The target is an acylphosphatase-like domain-containing protein from Bacteroidota, possibly a single domain of the full protein.

Target sequence: MTTCSMITFHRATYDDGFGFACMQAAYKLGICGRMDYSPFQGVTILAEGEEDNLSAFIDWIIQHAGYINHFSNQQLNRQPFNYKEFDIYRHTA

The site lies mainly on helices, spanning target Ala25 to Leu29 and Glu51 to His64, with Met1, Thr2, Gly30 and Glu50 alongside. The binder is an antibody Fv. Its heavy chain (HC) and light chain (LC) residues are numbered sequentially along each chain.

Starting design: VH: EVQLVESGGGLVQPGGSLRLSCAASGFTDEFDKDHWVRQAPGKGLEWVARIILFRRFTRYADSVKGRFTISADTSKNTAYLQMNSLRAEDTAVYYCSREDRFGRQYLDVWGQGTLVTVSS VL: DIQMTQSPSSLSASVGDRVTITCRASQDIDDRLAWYQQKPGKAPKLLIYSADSLQSGVPSRFSGSRSGTDFTLTISSLQPEDFATYYCQQYDSFPLTFGQGTKVEIK

In silico complex, binder last:
Amino acid sequence: MTTCSMITFHRATYDDGFGFACMQAAYKLGICGRMDYSPFQGVTILAEGEEDNLSAFIDWIIQHAGYINHFSNQQLNRQPFNYKEFDIYRHTA
Amino acid sequence: EVQLVESGGGLVQPGGSLRLSCAASGFTDEFDKDHWVRQAPGKGLEWVARIILFRRFTRYADSVKGRFTISADTSKNTAYLQMNSLRAEDTAVYYCSREDRFGRQYLDVWGQGTLVTVSS
Amino acid sequence: DIQMTQSPSSLSASVGDRVTITCRASQDIDDRLAWYQQKPGKAPKLLIYSADSLQSGVPSRFSGSRSGTDFTLTISSLQPEDFATYYCQQYDSFPLTFGQGTKVEIK
Repeated sequence: MTTCSMITFHRATYDDGFGFACMQAAYKLGICGRMDYSPFQGVTILAEGEEDNLSAFIDWIIQHAGYINHFSNQQLNRQPFNYKEFDIYRHTA
Repeated sequence: EVQLVESGGGLVQPGGSLRLSCAASGFTDEFDKDHWVRQAPGKGLEWVARIILFRRFTRYADSVKGRFTISADTSKNTAYLQMNSLRAEDTAVYYCSREDRFGRQYLDVWGQGTLVTVSS
Repeated sequence: DIQMTQSPSSLSASVGDRVTITCRASQDIDDRLAWYQQKPGKAPKLLIYSADSLQSGVPSRFSGSRSGTDFTLTISSLQPEDFATYYCQQYDSFPLTFGQGTKVEIK
């Protein structure tokens, strides 16, 4: 069964390749969705996938994000958005 | 290319135990997901258990829950199925298999199978 | 649990025939369906995933299609090596479930 989560946090580091690594972990776990990154707003990830795969993805984020602030994981009680892939969107301001 | 080889099947009395092994060779990944699927003689396929090697997430069919335990030793590229309190209806060829690398639960690599017979 | 109902349970056909096997899901599973071929004494082999996607190395005479909760495996021109039992499998939700199988035999 596909489940959805909104994951939010702020990282001190922007240019260390975390976004690409996160995208690769998502693909390997069958997670679709999007990461929105802003220096001022931090990281927001909308993620959907099979329940156990999604839990593994969230654990991967916690292990690999380094020092992070204001981490939140909210399981959304809704039908999937039906993303077909996992994409990264960078916002400069 | 990944290859899977099962072992540990045999004849056991009801109430007994067996441990099946599934050795993987070739390209492996920490996100690999391994399954056990069984087939009773002359019958169809029945999914039994799944493990995600990263963080050892597990899931079981209701027919085996509480009796079977799936596990893995990633240093040996081997998954295991510990089968306890075996019953006659557990008699089957047990296949290990590999889930699609991109998280869809179809099974693209299969072992040759190992026979488990539970009989008095 | 999602039940997968295959039909027919068996069929007889000649080399060169067009063969169609149907699988019906008990609820909507989107395109999350796979087809397997199994020969006696051998492990199943993946043929089709995502309802209509051909696995690498599988001959193009195999194809899959979907209409709602009805799924079809087609062999356009049956070859001697295609006499086997075929299974569908849904992967929309756990537990993963298989159809009962369709045995394709020589007429």

All structures and binding effects described here are computed, and none has been tested by experiment. Each variant is built on the running best, initially the starting design, and compared with it.

## Variant 1: HC Gly103

HC glycine 103, in CDR-H3, makes a backbone hydrogen bond to target Asn53. Swapping it to phenylalanine makes the modelled interaction weaker. The variant cannot be placed reliably on the target, so its contacts are unknown. Glycine may allow a close approach or a backbone shape that a bulky residue hinders.

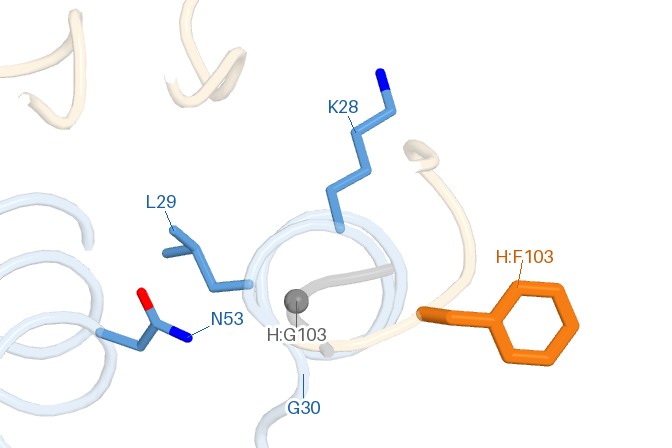
HC glycine 103 to phenylalanine, overlaid on the earlier pose near target Lys28, Leu29, Gly30 and Asn53, with the old side chain gray, the new orange and the target blue. In every panel, a dashed line is a polar contact in that particular model; a bond that most other predictions lack is treated as absent in the text.

## Variant 2: HC Arg59

In CDR-H2, HC arginine 59 forms salt bridges with target Glu51 and Asp52. With a swap to tyrosine, predicted affinity falls sharply. No dependable binding arrangement emerges, but a neutral ring is probably a poor substitute for a positive charge beside these carboxylates.

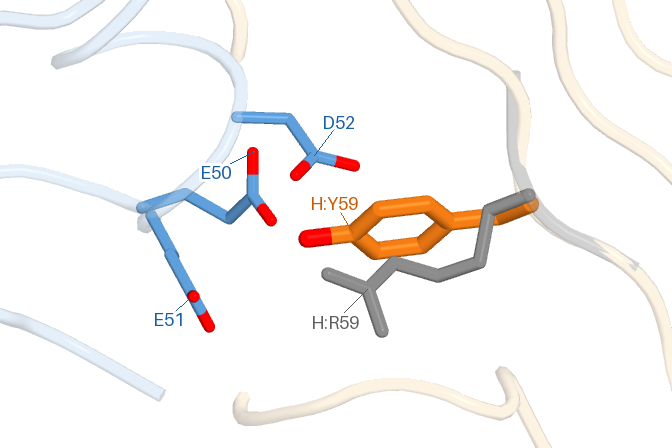
HC arginine 59 to tyrosine, overlaid on the earlier pose beside target Glu50, Glu51 and Asp52.

## Variant 3: HC Lys33

The swap is HC lysine 33 to proline, in CDR-H1, where the lysine hydrogen-bonds to the backbone of target Lys28. It is computed to be highly unfavorable, and the docking becomes uncertain. Proline cannot donate that bond and may also distort the loop.

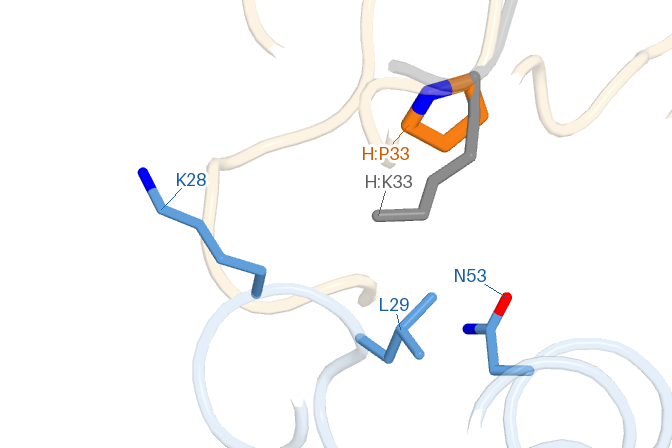
HC lysine 33 to proline, with target Lys28, Leu29 and Asn53.

## Variant 4: HC Arg101

Swapping HC arginine 101 to aspartate reverses a charge in CDR-H3 that only grazes target Tyr27 and Lys28. Predicted affinity is about unchanged, and the swap is not kept. Aspartate is just as peripheral, suggesting that this side chain contributes little. The salt bridge from HC Arg50 to target Glu50 disappears without evident cost.

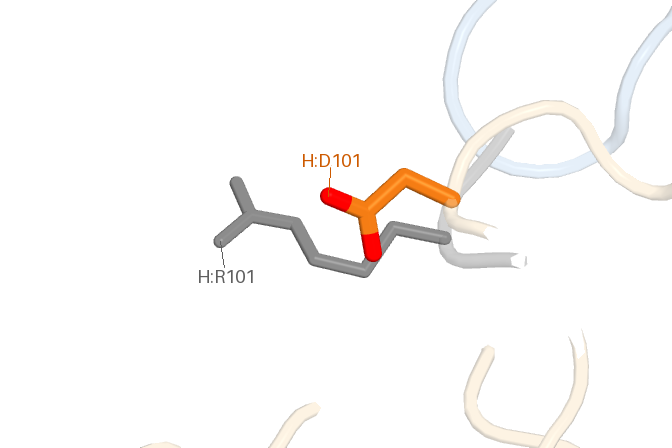
HC arginine 101 to aspartate, with no target residue close enough to draw.

## Variant 5: HC Phe54

HC phenylalanine 54, in CDR-H2, rests against target Asp59, Trp60 and Gln63. The swap to leucine underperforms badly in silico, leaving the binder's position unresolved. Leucine is also hydrophobic, so the likely loss is the ring's reach and flat surface against the helix.

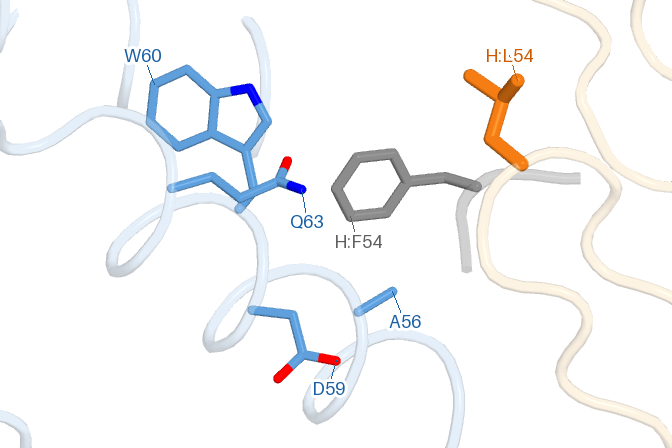
HC phenylalanine 54 to leucine, overlaid on the earlier pose near target Ala56, Asp59, Trp60 and Gln63.

## Variant 6: HC Gly103

Next comes HC glycine 103 to tryptophan, at the backbone contact with target Asn53. Predicted affinity decreases, and the model yields no trustworthy placement. As with phenylalanine, the ring may crowd a loop that runs close to the target.

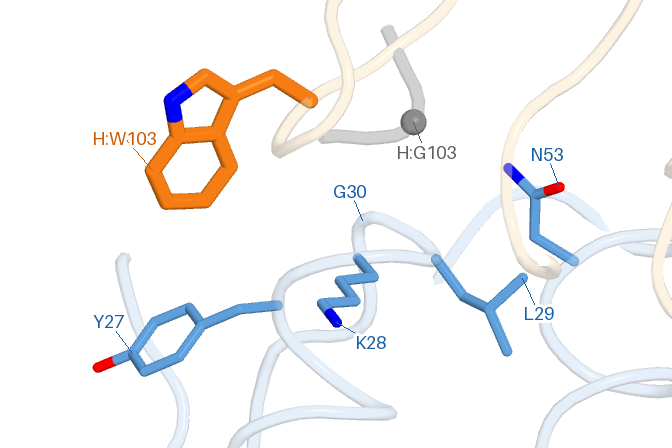
HC glycine 103 to tryptophan, with target Tyr27, Lys28, Leu29, Gly30 and Asn53.

## Variant 7: HC Arg59 and Gly103

This variant combines HC arginine 59 to glutamine with HC glycine 103 to alanine. The old residues engage target Glu51 and Asp52, and target Asn53, respectively. The modelled interaction gets much weaker, with no reliable docking. Lost charge, lost glycine flexibility or both could be responsible.

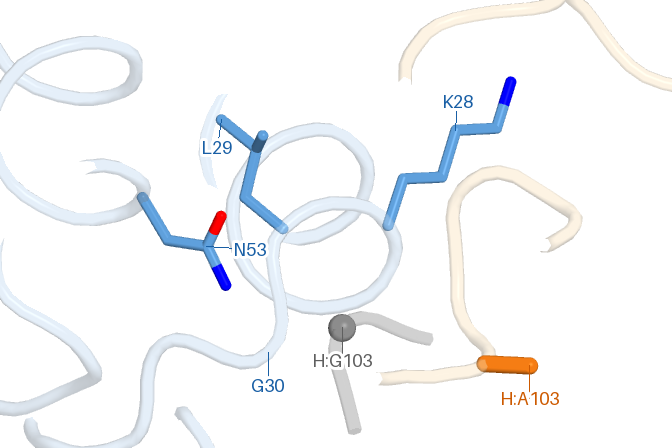
HC glycine 103 to alanine, overlaid on the earlier pose near target Lys28, Leu29, Gly30 and Asn53.

## Variant 8: HC Gly103

Swapping HC glycine 103 to glutamate puts a charge where the backbone meets target Asn53. The change is computed to be strongly unfavorable, and the contacts cannot be established. Aromatic and acidic replacements both fare poorly, which suggests little tolerance for a side chain here. Burying a charge may add to the cost.

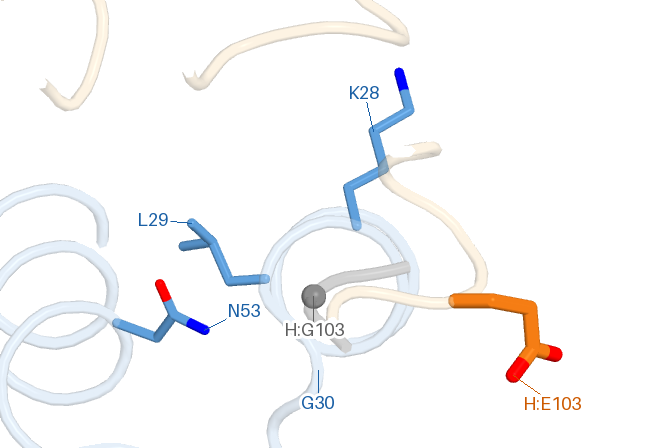
HC glycine 103 to glutamate, overlaid on the earlier pose near target Lys28, Leu29, Gly30 and Asn53.

## Variant 9: HC Phe54

HC phenylalanine 54 to tyrosine adds a hydroxyl to the ring lying against target Asp59, Trp60 and Gln63. Predicted affinity rises, and this variant becomes the running best. Tyrosine contacts target Ala56, Asp59 and Trp60. It probably preserves the aromatic fit while offering a polar tip to the helix, although this model shows no hydrogen bond from it.

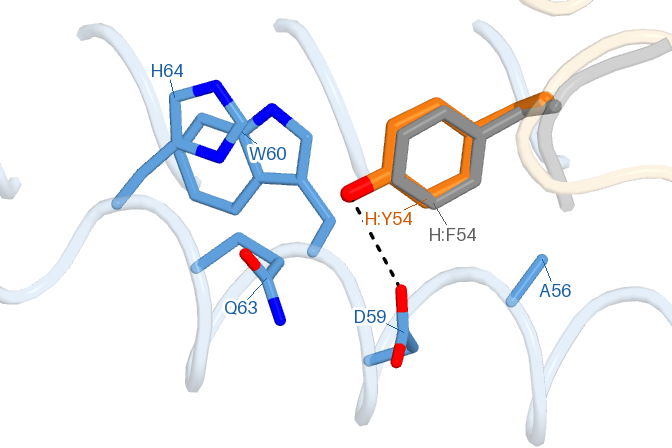
HC phenylalanine 54 to tyrosine, with target Ala56, Asp59, Trp60, Gln63 and His64.

## Variant 10: HC Arg55

HC arginine 55, in CDR-H2, leans on target Asp59 and forms a salt bridge with it. The swap to asparagine outperforms the running best in silico and is carried forward. Asparagine hydrogen-bonds to Asp59 and touches target Ala56, while HC Lys33 gains a hydrogen bond to target Asn53.

Meanwhile, HC Arg50 and LC Phe94 lose contact with target Glu50, and HC Phe57 with Ala56. The shorter side chain may let the loop settle differently, but these mixed changes offer no single explanation.

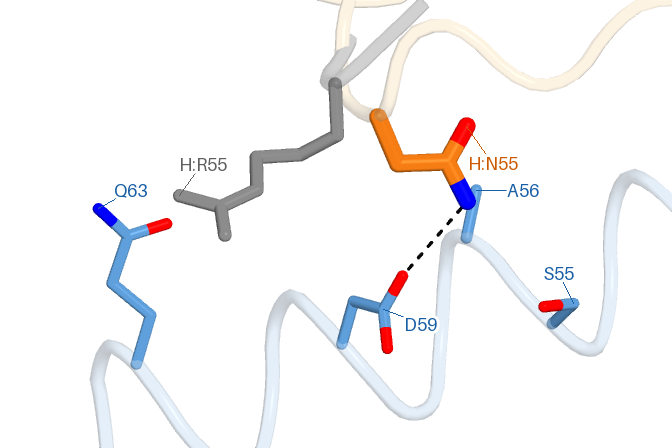
HC arginine 55 to asparagine, with target Ser55, Ala56, Asp59 and Gln63.

## Variant 11: HC Tyr54

In the current model, HC tyrosine 54 lies against target Asp59 and Trp60 and hydrogen-bonds to Gln63. On swapping it to aspartate, predicted affinity decreases steeply. The new residue makes no lasting contact, and HC Asn55 loses its bond to Asp59. Aspartate lacks the ring and may also be repelled by Asp59.

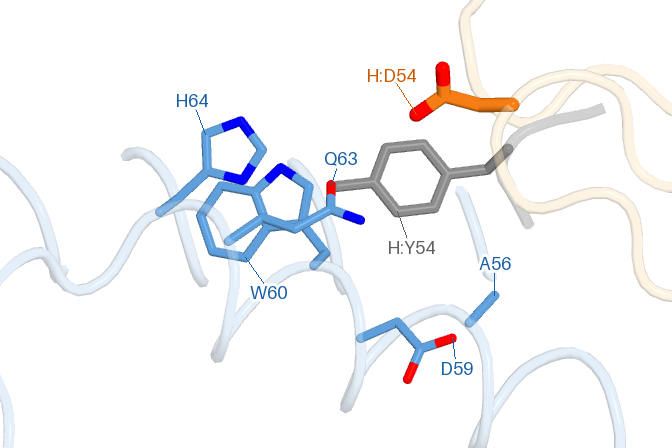
HC tyrosine 54 to aspartate, with target Ala56, Asp59, Trp60, Gln63 and His64.

## Variant 12: HC Ile52 and Phe57

HC isoleucine 52 to phenylalanine is paired with HC phenylalanine 57 to lysine. Both old residues, in CDR-H2, touch target Asp52. The modelled interaction gets stronger, and both swaps join the running best.

HC Phe52 reaches across target Leu29, Asp52, Asn53 and Ala56, while HC Lys57 stays against Asp52. HC Tyr54 trades contact with target Asp59 for Ala56, LC Arg32 gains a hydrogen bond to target Thr2, and HC Asn55 loses its contacts. Fuller packing between the helices and a positive charge near Asp52 are both plausible benefits, but their shares cannot be separated.

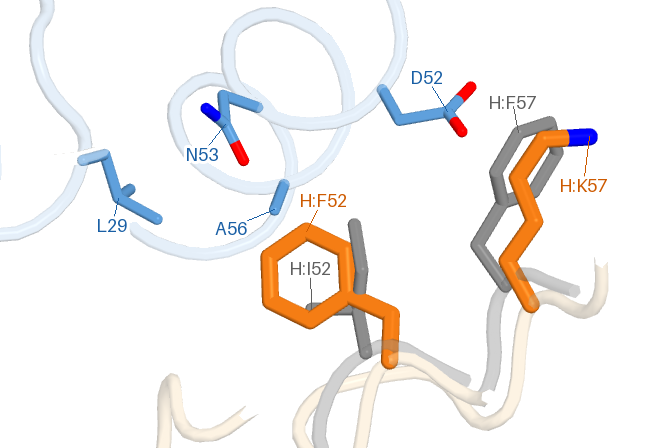
HC isoleucine 52 to phenylalanine and phenylalanine 57 to lysine, with target Leu29, Asp52, Asn53 and Ala56.

## Variant 13: HC Arg59 and Arg101

Here HC arginine 59 to histidine accompanies HC arginine 101 to glutamine. The former arginine bridges to target Glu51 and Asp52, and the latter skims target Lys28. Predicted affinity falls a long way.

Histidine touches and hydrogen-bonds to Asp52 but forms no salt bridge, and glutamine stays marginal. HC Lys57 gains a salt bridge to Asp52, while HC Phe52 loses target Leu29. The earlier single swaps make position 59 the likelier cause.

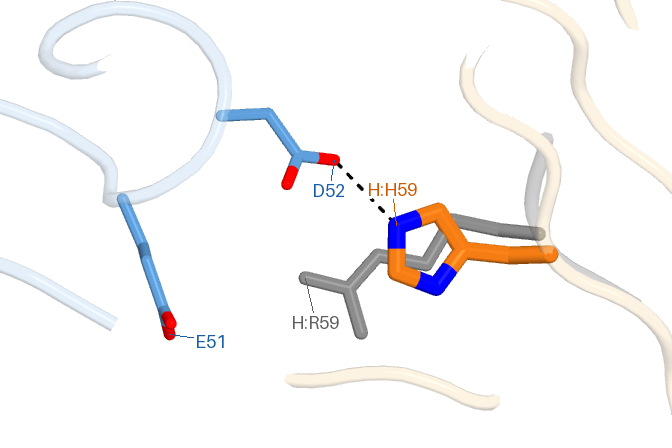
HC arginine 59 to histidine, with target Glu51 and Asp52.

## Variant 14: HC Glu30 and LC Ser93

The swaps are HC glutamate 30 to tyrosine, in CDR-H1, and LC serine 93 to threonine, in CDR-L3. The old residues only brush target Trp60 and Met1, respectively. The pair underperforms in silico. Both replacements stay at the fringe, with tyrosine also nearing target His64, so the contacts do not explain the decline.

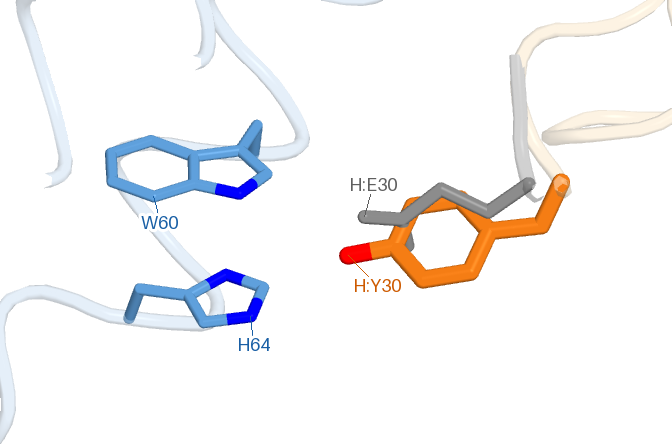
HC glutamate 30 to tyrosine, with target Trp60 and His64.

## Variant 15: HC Lys33

HC lysine 33 now hydrogen-bonds to target Asn53. Swapping it to arginine preserves the charge, yet is computed to be unfavorable. The hydrogen bond persists and HC Lys57 gains a salt bridge to target Asp52, so no lost contact accounts for the result. The broader guanidinium group may fit less comfortably.

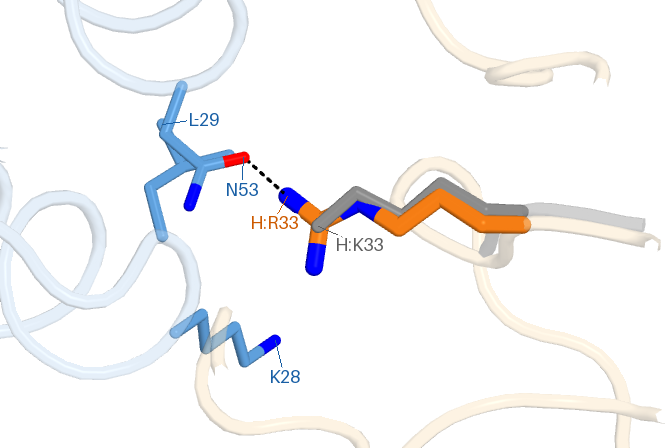
HC lysine 33 to arginine, with target Lys28, Leu29 and Asn53.

## Variant 16: HC Asp34

HC aspartate 34, in CDR-H1, has no consistent contact with the target. A swap to tyrosine leaves predicted affinity roughly level and is not retained. Tyrosine does not engage the target either, which probably explains the tolerance. The salt bridge from HC Lys57 to target Asp52 appears again, without evident benefit.

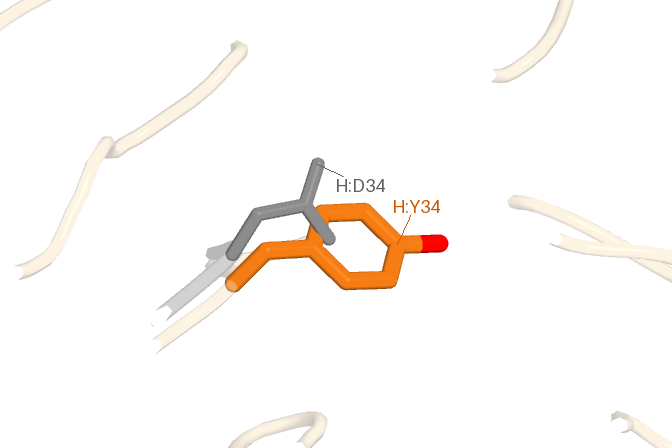
HC aspartate 34 to tyrosine, with no target residue near enough to show.

## Variant 17: HC Tyr54

HC tyrosine 54 to threonine replaces a residue that sits against target Ala56 and Trp60 and hydrogen-bonds to Gln63. The modelled interaction gets far weaker. Threonine holds no stable contact, although HC Lys57 again bridges to target Asp52. Taken with leucine and aspartate, this suggests that the position needs an aromatic ring, for which a hydroxyl alone cannot substitute.

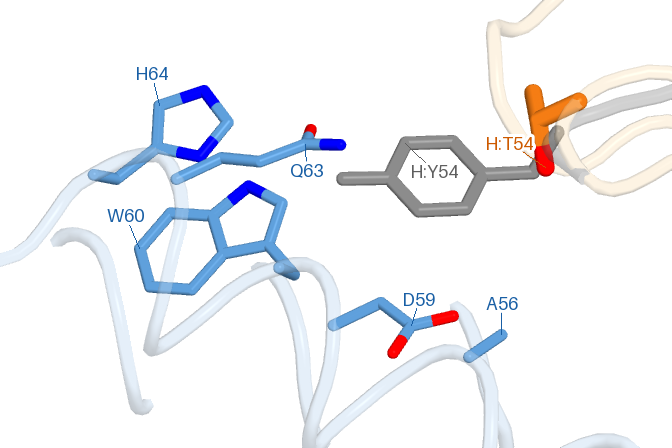
HC tyrosine 54 to threonine, with target Ala56, Asp59, Trp60, Gln63 and His64.

## Variant 18: HC Phe52 and Arg101

This variant joins HC phenylalanine 52 to leucine with HC arginine 101 to leucine. The ring spans target Leu29, Asp52, Asn53 and Ala56, whereas the arginine scarcely reaches target Lys28. Predicted affinity decreases.

HC Leu52 keeps only Ala56, and HC Leu101 remains peripheral. HC Tyr54 and Asn55 regain contact with target Asp59, and Asn55 with Ala56, without making up the difference. Reduced packing at position 52 is the likelier cause, though it is not tested alone.

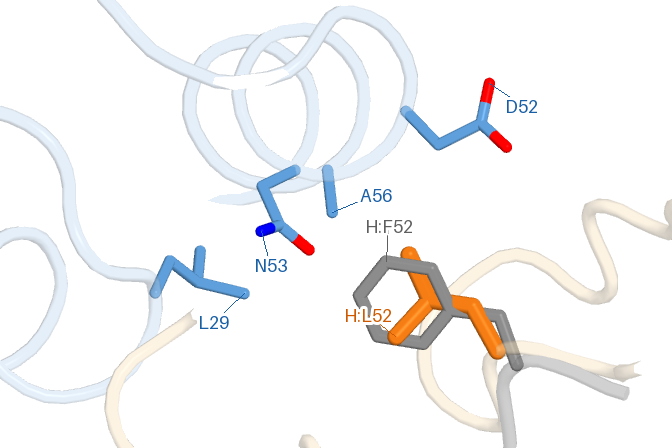
HC phenylalanine 52 to leucine, with target Leu29, Asp52, Asn53 and Ala56.

## What the predictions favor

The overall best is variant 12, which carries HC Phe52, Tyr54, Asn55 and Lys57, all in CDR-H2. Its interface is modelled with confidence, and its predicted affinity is far above that of the starting design.

Final design: VH: EVQLVESGGGLVQPGGSLRLSCAASGFTDEFDKDHWVRQAPGKGLEWVARIFLYNRKTRYADSVKGRFTISADTSKNTAYLQMNSLRAEDTAVYYCSREDRFGRQYLDVWGQGTLVTVSS VL: DIQMTQSPSSLSASVGDRVTITCRASQDIDDRLAWYQQKPGKAPKLLIYSADSLQSGVPSRFSGSRSGTDFTLTISSLQPEDFATYYCQQYDSFPLTFGQGTKVEIK

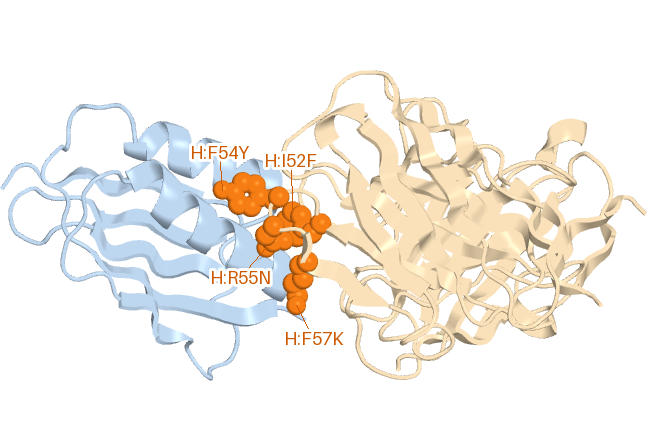
The whole final complex, with the target pale blue, the binder pale orange and side chains that differ from the start as orange spheres.

The predictions favor aromatic rings against the target's helices: phenylalanine at HC 52, across Leu29 and Ala56, and tyrosine at HC 54, against Trp60 with a hydrogen bond to Gln63. The acidic target pair Glu51 and Asp52 is best met by arginine at HC 59, and target Asn53 by lysine at HC 33 and the backbone of glycine at HC 103. Asparagine is preferred to arginine at HC 55, while lysine at HC 57 is supported only together with Phe52.

Other contacts are present but were never varied. HC Phe31 covers target Ala25, Lys28, Leu29 and Trp60, and HC Phe102 meets target Tyr27. HC Asp29 and Arg50 form salt bridges with target Lys28 and Asp52, respectively. HC Gln105 touches target Glu50, and LC Arg32 and Asp92 hold the target's N-terminus.

The models argue against nonaromatic residues at HC 54, removing the charge at HC 59, proline or arginine at HC 33, and bulky or acidic side chains at HC 103. Swaps at the margins, such as HC 34 and 101, bring no predicted gain.